Substitutions in a nanobody designed against an Acidocella Smr/MutS family protein

Target, a Smr/MutS family protein from unclassified Acidocella (possibly one domain of it): ALEGAPAGLDKATWAKFRTQKIRAEARLDLHGHTATHAHAEVRRFLEAAHDLHMRCVEIITGQGEVIARELPHWLNAPGLRPLILAISHPHARNRGAVRVLLRRIRA

Starting nanobody, numbered sequentially along the chain: QVQLQESGGGLVQPGGSLRLSCAASGRTVSDYLNSWFRQAPGKEREFVAVALPDGSTAFYADSVQGRFTVSRDDAKNTVYLQMNSLKPEDTAVYYCAIGERRPGRPPKMYWGQGTQVTVSS

A model of the two together, with the target as the first chain:
Amino acid sequence: ALEGAPAGLDKATWAKFRTQKIRAEARLDLHGHTATHAHAEVRRFLEAAHDLHMRCVEIITGQGEVIARELPHWLNAPGLRPLILAISHPHARNRGAVRVLLRRIRA
Amino acid sequence: QVQLQESGGGLVQPGGSLRLSCAASGRTVSDYLNSWFRQAPGKEREFVAVALPDGSTAFYADSVQGRFTVSRDDAKNTVYLQMNSLKPEDTAVYYCAIGERRPGRPPKMYWGQGTQVTVSS
């Protein structure tokens, strides 16, 4: 699973990411989306972010239970997992925001 | 041969608007990722906006969300960035870039020369 300290990521990078020292370069807000449309938007967003060589992005699910509960499963799926180095919640009590650290594209 | 030429930059007061244009030759913009980046003095180049090839989906940097809109005119083979409610922190050189997706490899990026935007009273 992607949650928690990731295997293979150096400790300094993980610490910077977890404490938000790595800036999110783009943000996707899923408020008002159905779960089906949110899933498609997450896929498109992460693929575009990875293609543009972004290091870190943020996804806002809101406090609704469906999308917030499903997002980790979508990120773990075979189509997206290879793009992702780590995820974290920037606020421990606010599970409606997720930071995603992306795998770097070799130039 | 791909060439991208930005225009529309200039000096504007805070709260004002500008529209940047990026005229392309050698490639059809609707086939590519159409993106804008910017670089302020002393800072790294940063993402501003991207439109996907289908034209219906665009994503923005958090700092410009709700103020900037990317669009394109396929007949003119031109990408636009509409910038509203400009702030001094938007001052930068703005670059147009298009991305050619390649199977199993990073996209090939083509860059314009940049156009200066200065937001100052």

All structures and changes in binding described here were computed, not measured.

1. The first candidate changed binder V to P at position 50 (CDR2) and P to Y at position 107 (CDR3). V50 had rested against target L52, and P107 against target D51 and I105. Once both were introduced, the nanobody became a much weaker predicted binder than the starting design, which remained the running best. No reliable pose emerged. Proline may have distorted the backbone, or tyrosine may have been too bulky.

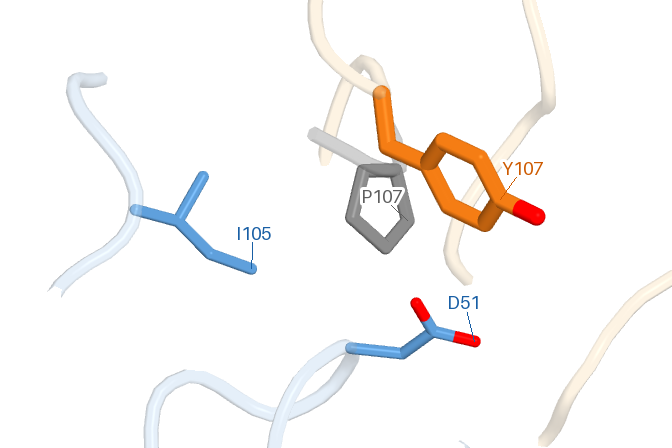
P to Y at position 107 near target D51 and I105, overlaid on the earlier pose, with the old side chain gray, the new one orange and target residues blue. Only one of the repeated predictions is pictured each time, with dashes for its possible hydrogen bonds; only those that persist from model to model count as bonds in the text.

2. This candidate changed L to V at position 52 (CDR2) and R to K at position 101 (CDR3). Binder L52 had packed against target R44, and R101 had formed a salt bridge with target D51. The predicted effect on binding was about neutral, and the pair was not kept. K101 preserved the bridge, V52 only grazed target R44, and binder T57 gained a hydrogen bond to target E41. The small loss and gain may have offset each other.

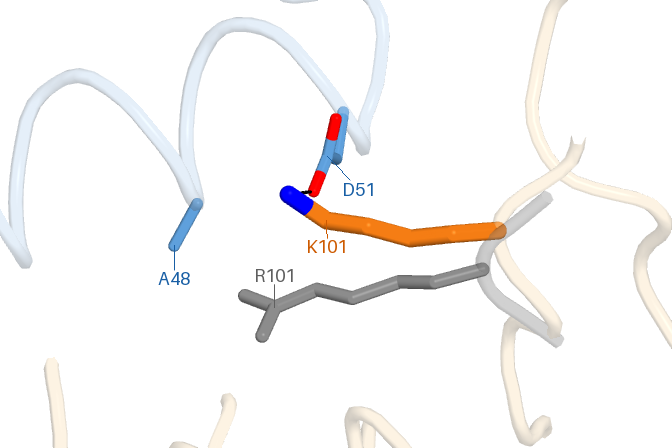
R to K at position 101, with target A48 and D51.

3. Three substitutions came together: L to W at position 33 (CDR1), F to P at position 59 (CDR2) and P to M at position 106 (CDR3). L33 had touched target D51, F59 had covered target L28, R44, F45 and A48, and P106 had met target I105 and R106. The binder bearing them was predicted to stick far worse than the running best, and the model could not place it with confidence. Losing the broad contact of F59 was a plausible cause, though it was not isolated.

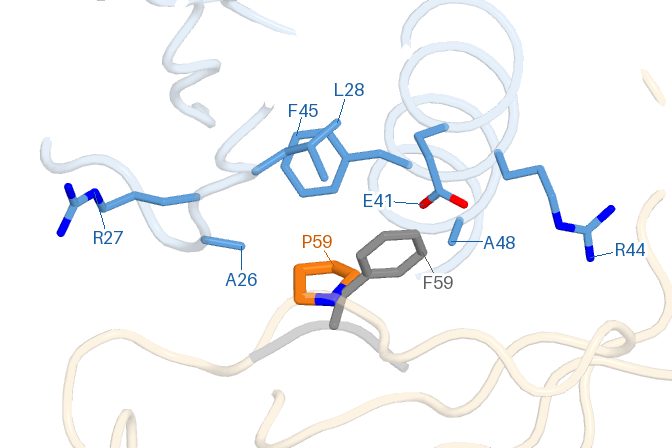
F to P at position 59, with target residues including L28, R44, F45 and A48.

4. The next candidate changed S to L at position 35 (CDR1), T to S at position 57 (CDR2) and F to T at position 59. S35 had lightly brushed target L52, T57 had done the same to target E41 and R44, and F59 had lain across the patch around target F45. Predicted target engagement was greatly reduced, with no dependable pose. Threonine was probably too small to replace the ring, although the other substitutions may have contributed.

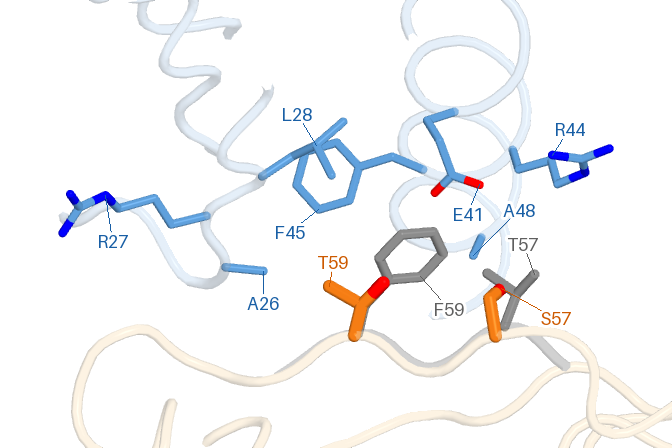
F to T at position 59 and T to S at position 57, overlaid on the earlier pose near target L28, E41, R44 and F45.

5. L to S at position 33 was tested alone, replacing a side chain that packed against target D51. With it, the nanobody became a weaker predicted binder, and its placement was uncertain. Serine was probably too short to reach the target helix that carries D51.

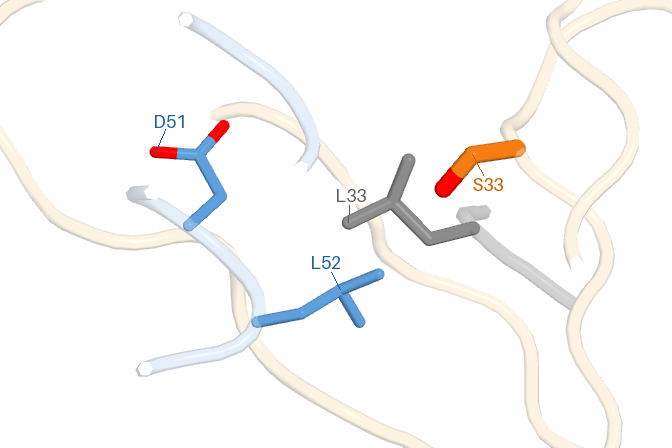
L to S at position 33, with target D51 and L52.

6. R to L at position 101 replaced the salt-bridge partner of target D51. The computed effect was strongly unfavorable for binding, and no convincing pose was found. Leucine offers neither a charge nor a hydrogen bond, so it probably left the carboxylate without a polar partner.

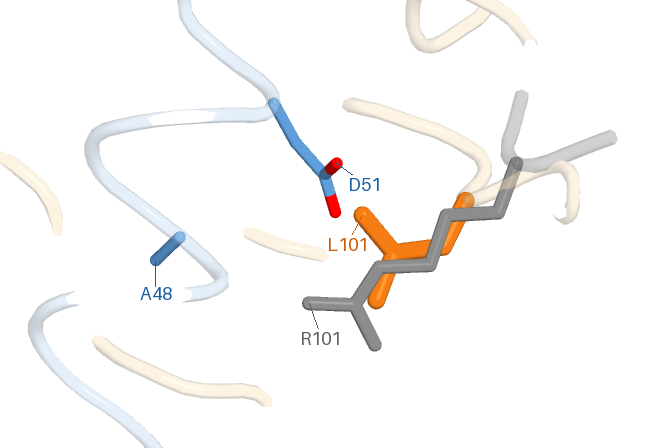
R to L at position 101, with target A48 and D51.

7. This candidate changed L to F at position 52 and R to N at position 101, where the old residues had contacted target R44 and D51, respectively. The resulting binder was predicted to stick better and became the running best. F52 reached target A48 as well as R44, while N101 packed against and hydrogen-bonded to target D51. Binder S35 and T57 settled against target L52 and R44, respectively, and binder P106 lost target I105. The ring probably covered the helix more fully, and a neutral polar residue seemed sufficient at 101, but neither substitution could be credited alone.

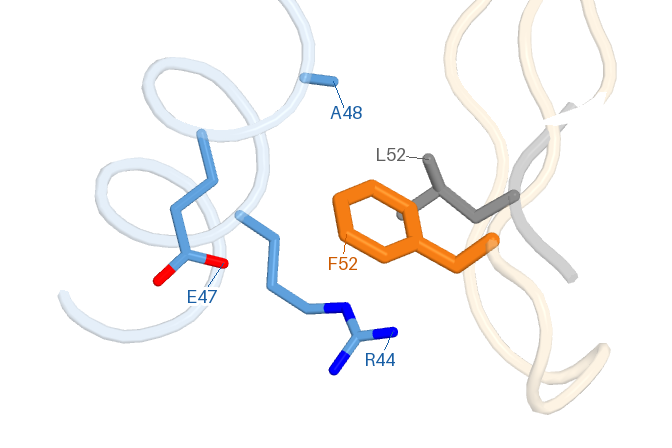
L to F at position 52, with target R44, E47 and A48.

8. D to G at position 54 (CDR2) replaced an aspartate that formed a salt bridge with target R44 in the running best. Modelled engagement fell sharply. G54 made no lasting contact with the target. The lost charge pair was a likely cause, and glycine may also have loosened the loop.

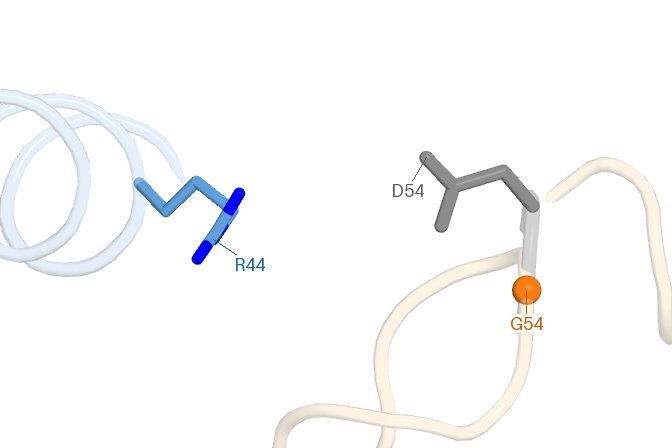
D to G at position 54, with target R44.

9. P to I at position 106 replaced a proline that now lay against target A107. Once it was introduced, the nanobody became a tighter predicted binder and the new running best. I106 packed against target H53 and I105, although binder P107 lost its own contact with target I105. The branched hydrophobic side chain probably spanned these two target loop segments better than the compact proline ring.

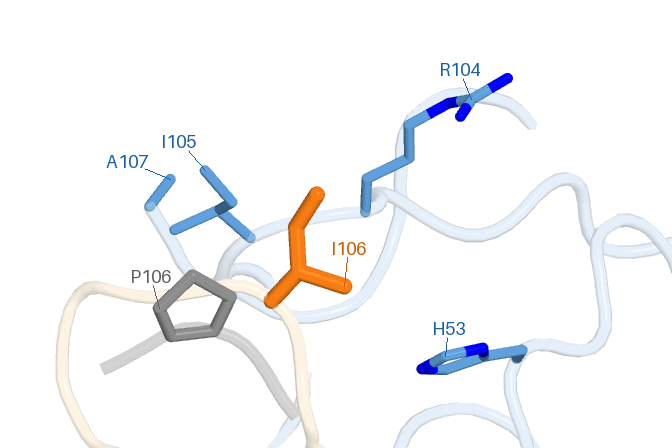
P to I at position 106, with target H53, R104, I105 and A107.

10. M to F at position 109 (CDR3) altered a residue that rested on target L52 and H53. The predicted effect was highly unfavorable, and the complex had no well-defined pose. A rigid ring may not have fitted the space that flexible methionine occupied at the end of the target helix.

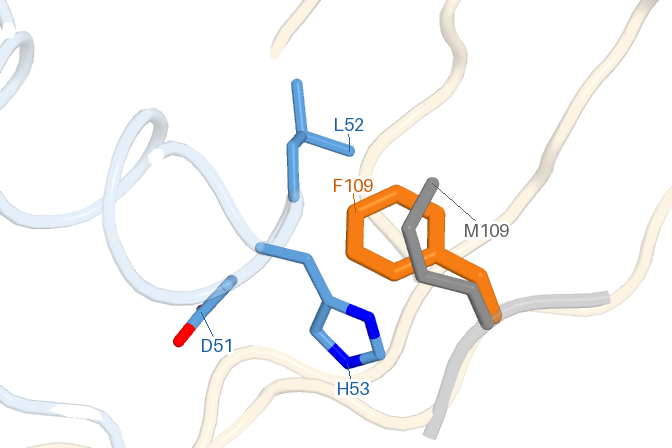
M to F at position 109, overlaid on the earlier pose near target D51, L52 and H53.

11. F to T at position 52 replaced the ring lying on target R44 and A48. This binder was expected to stick far worse than the running best and could not be reliably placed. Threonine probably supplied too little nonpolar surface to cover that part of the helix.

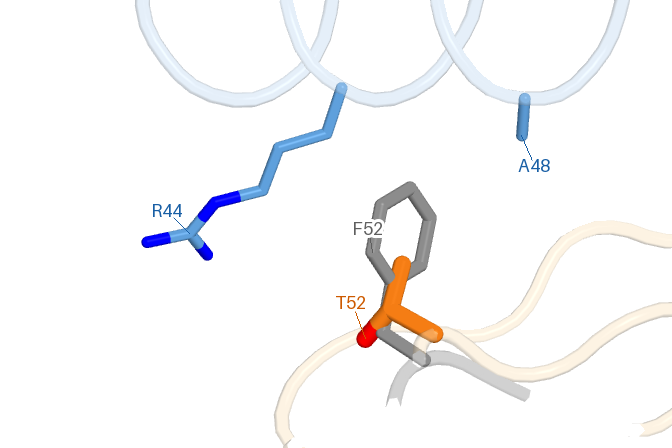
F to T at position 52, with target R44 and A48.

12. F to Y at position 52 was paired with G to R at position 99 (CDR3). F52 had packed against target R44 and A48, while G99 had only skimmed target D51 and L52. Predicted engagement was much reduced, and no trustworthy pose resulted. Either the added hydroxyl or a long arginine in place of glycine could have crowded the interface.

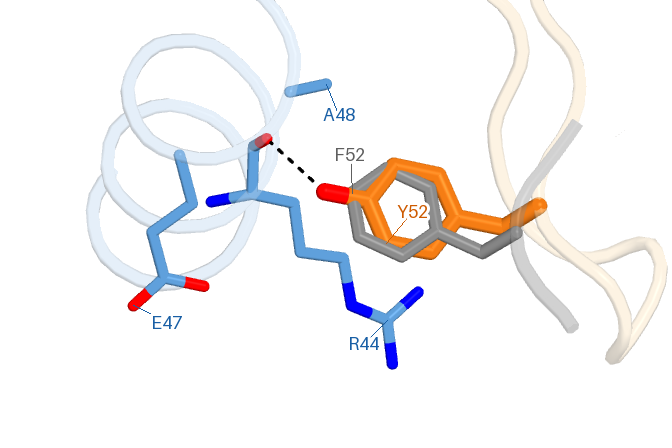
F to Y at position 52, with target R44, E47 and A48.

13. F to W at position 52 enlarged the ring facing target R44 and A48. With this substitution, the nanobody became a far weaker predicted binder. W52 still packed against both residues, so the contacts did not explain the loss.

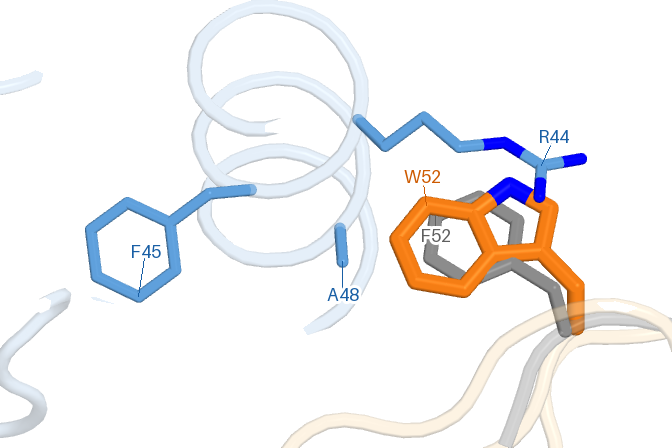
F to W at position 52, with target R44, F45 and A48.

14. This candidate changed L to K at position 33, T to S at position 57 and M to L at position 109. L33 had touched target A48 and D51, T57 target R44, and M109 target L52 and H53. The computed effect was favorable for binding, and all three were carried forward in a new running best. K33 formed a salt bridge with target D51 and packed along target E47 and A48. S57 hydrogen-bonded to target E41 and R44, and L109 kept the methionine's contacts. Binder F47, S56 and I106 gained packing against target L52, R44 and R104, respectively. Lysine plausibly suited this acidic stretch of helix, but the gain belonged to the set as a whole.

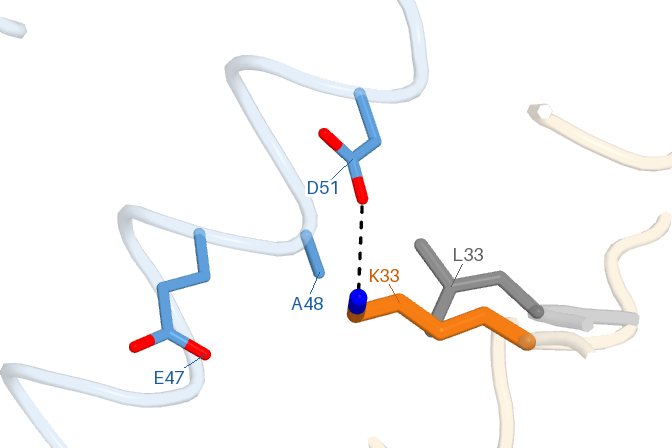
L to K at position 33, with target E47, A48 and D51.

15. S to D at position 56 (CDR2) accompanied L to F at position 109. S56 had packed against and hydrogen-bonded to target R44, and L109 had rested on target L52 and H53. The binder bearing both was predicted to stick much worse than the running best, and its pose was unresolved. Phenylalanine at 109 had already been damaging alone and may have accounted for the loss, leaving the effect of D56 unknown.

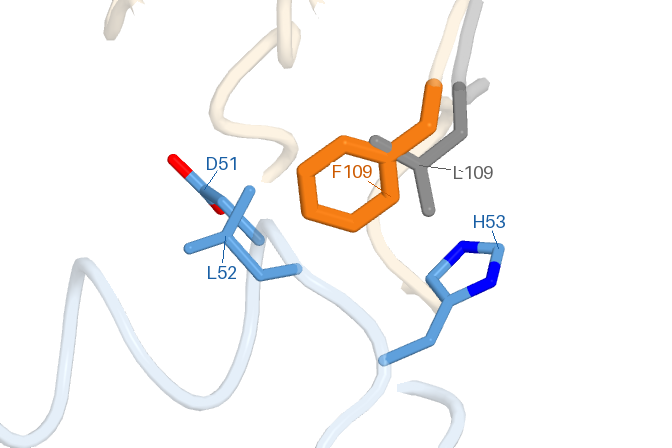
L to F at position 109, overlaid on the earlier pose near target D51, L52 and H53.

16. The next candidate changed S to D at position 35 and P to V at position 107. S35 had packed against target L52. P107 had met target H50, D51 and H53, with a backbone hydrogen bond to the last. Modelled engagement dropped steeply, with no credible pose. A charge beside the target leucine could have been costly, as could losing a proline that shaped CDR3.

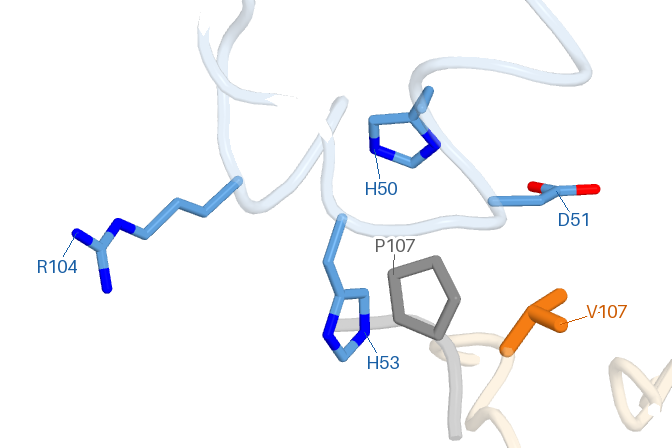
P to V at position 107, overlaid on the earlier pose near target H50, D51, H53 and R104.

17. F to K at position 59 replaced the ring that contacted target L28, E41, R44 and F45. Once lysine was introduced, predicted binding became far weaker and the placement unreliable. Even with target E41 nearby, a charged chain was probably a poor match for the nonpolar patch formed by target L28 and F45.

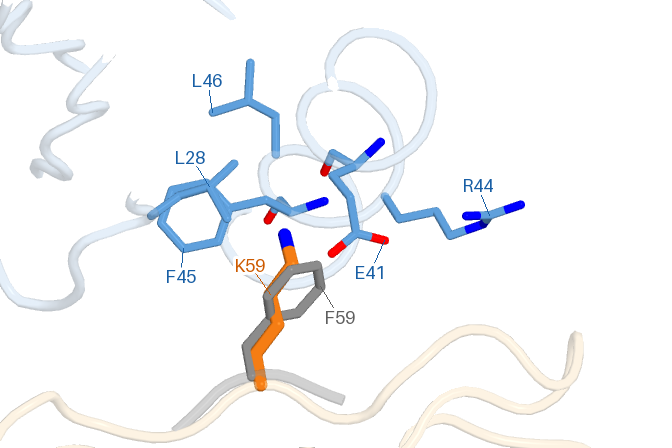
F to K at position 59, overlaid on the earlier pose near target L28, E41, R44, F45 and L46.

18. F to N at position 52 put a small amide in place of the ring on target R44 and A48. The predicted effect on binding was strongly unfavorable. The binder adopted a different pose, in which N52 made only a glancing contact with target E25. This suggested that nonpolar packing at 52 helped hold the original orientation.

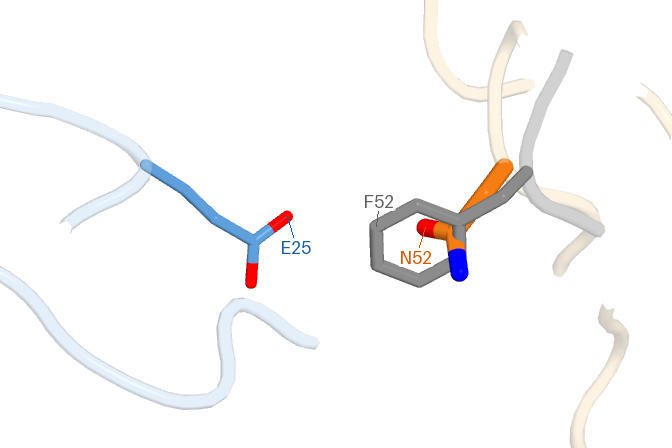
F to N at position 52 near target E25, with the old binder overlaid on the new pose.

19. This candidate changed S to G at position 56, S to W at position 57 and F to I at position 59. Both serines had hydrogen-bonded to target R44, S57 also to target E41, and F59 had covered target L28, E41, R44 and F45. The binder was expected to stick far worse than the running best. G56 had no persistent contact, W57 packed against target E41 and R44 without the hydrogen bonds, and I59 retained only target F45. Binder D54 gained a salt bridge with target R44, but binder F47 and I106 lost target L52 and R104, respectively. The lost hydrogen bonds and thinner packing probably outweighed the bridge.

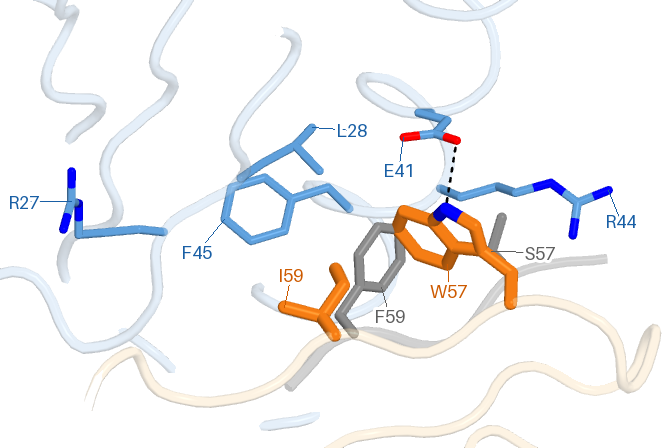
S to W at position 57 and F to I at position 59, with target R27, L28, E41, R44 and F45.

Candidate 14 was the best overall, with a confidently modelled interface and far better predicted binding than the start. It carried K33, F52, S57, N101, I106 and L109 as its substitutions.

Final sequence: QVQLQESGGGLVQPGGSLRLSCAASGRTVSDYKNSWFRQAPGKEREFVAVAFPDGSSAFYADSVQGRFTVSRDDAKNTVYLQMNSLKPEDTAVYYCAIGENRPGRIPKLYWGQGTQVTVSS

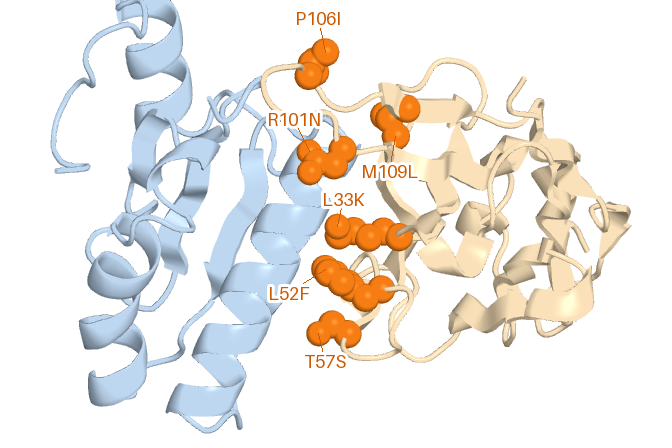
The final complex, with the target pale blue, the binder pale orange and the side chains that differ from the start as orange spheres.

The predictions favored a binder that covered the target helix from E41 to L52 with closely fitted side chains. Phenylalanine was preferred at binder position 59, over target L28 and F45, and at position 52, over target R44 and A48. Binder S35, F37, F47, V50 and L109 surrounded target L52, while I106 and P107 engaged the region around target H53. Around these contacts, the predictions favored polar partners for the target's charges: binder K33 for target D51, binder S56 and S57 for target R44, with S57 also reaching target E41, and the untested framework D62 for target R27. Support for K33 and S57 came only from a combined change.

The predictions also favored keeping D54 and a polar residue at binder position 101, although neither was among the final design's main contacts. They argued against serine at 33, leucine at 101, phenylalanine at 109, and either tryptophan or a small polar residue at 52. Every candidate that replaced binder F59 or P107 fared far worse, though only lysine at 59 was tested alone.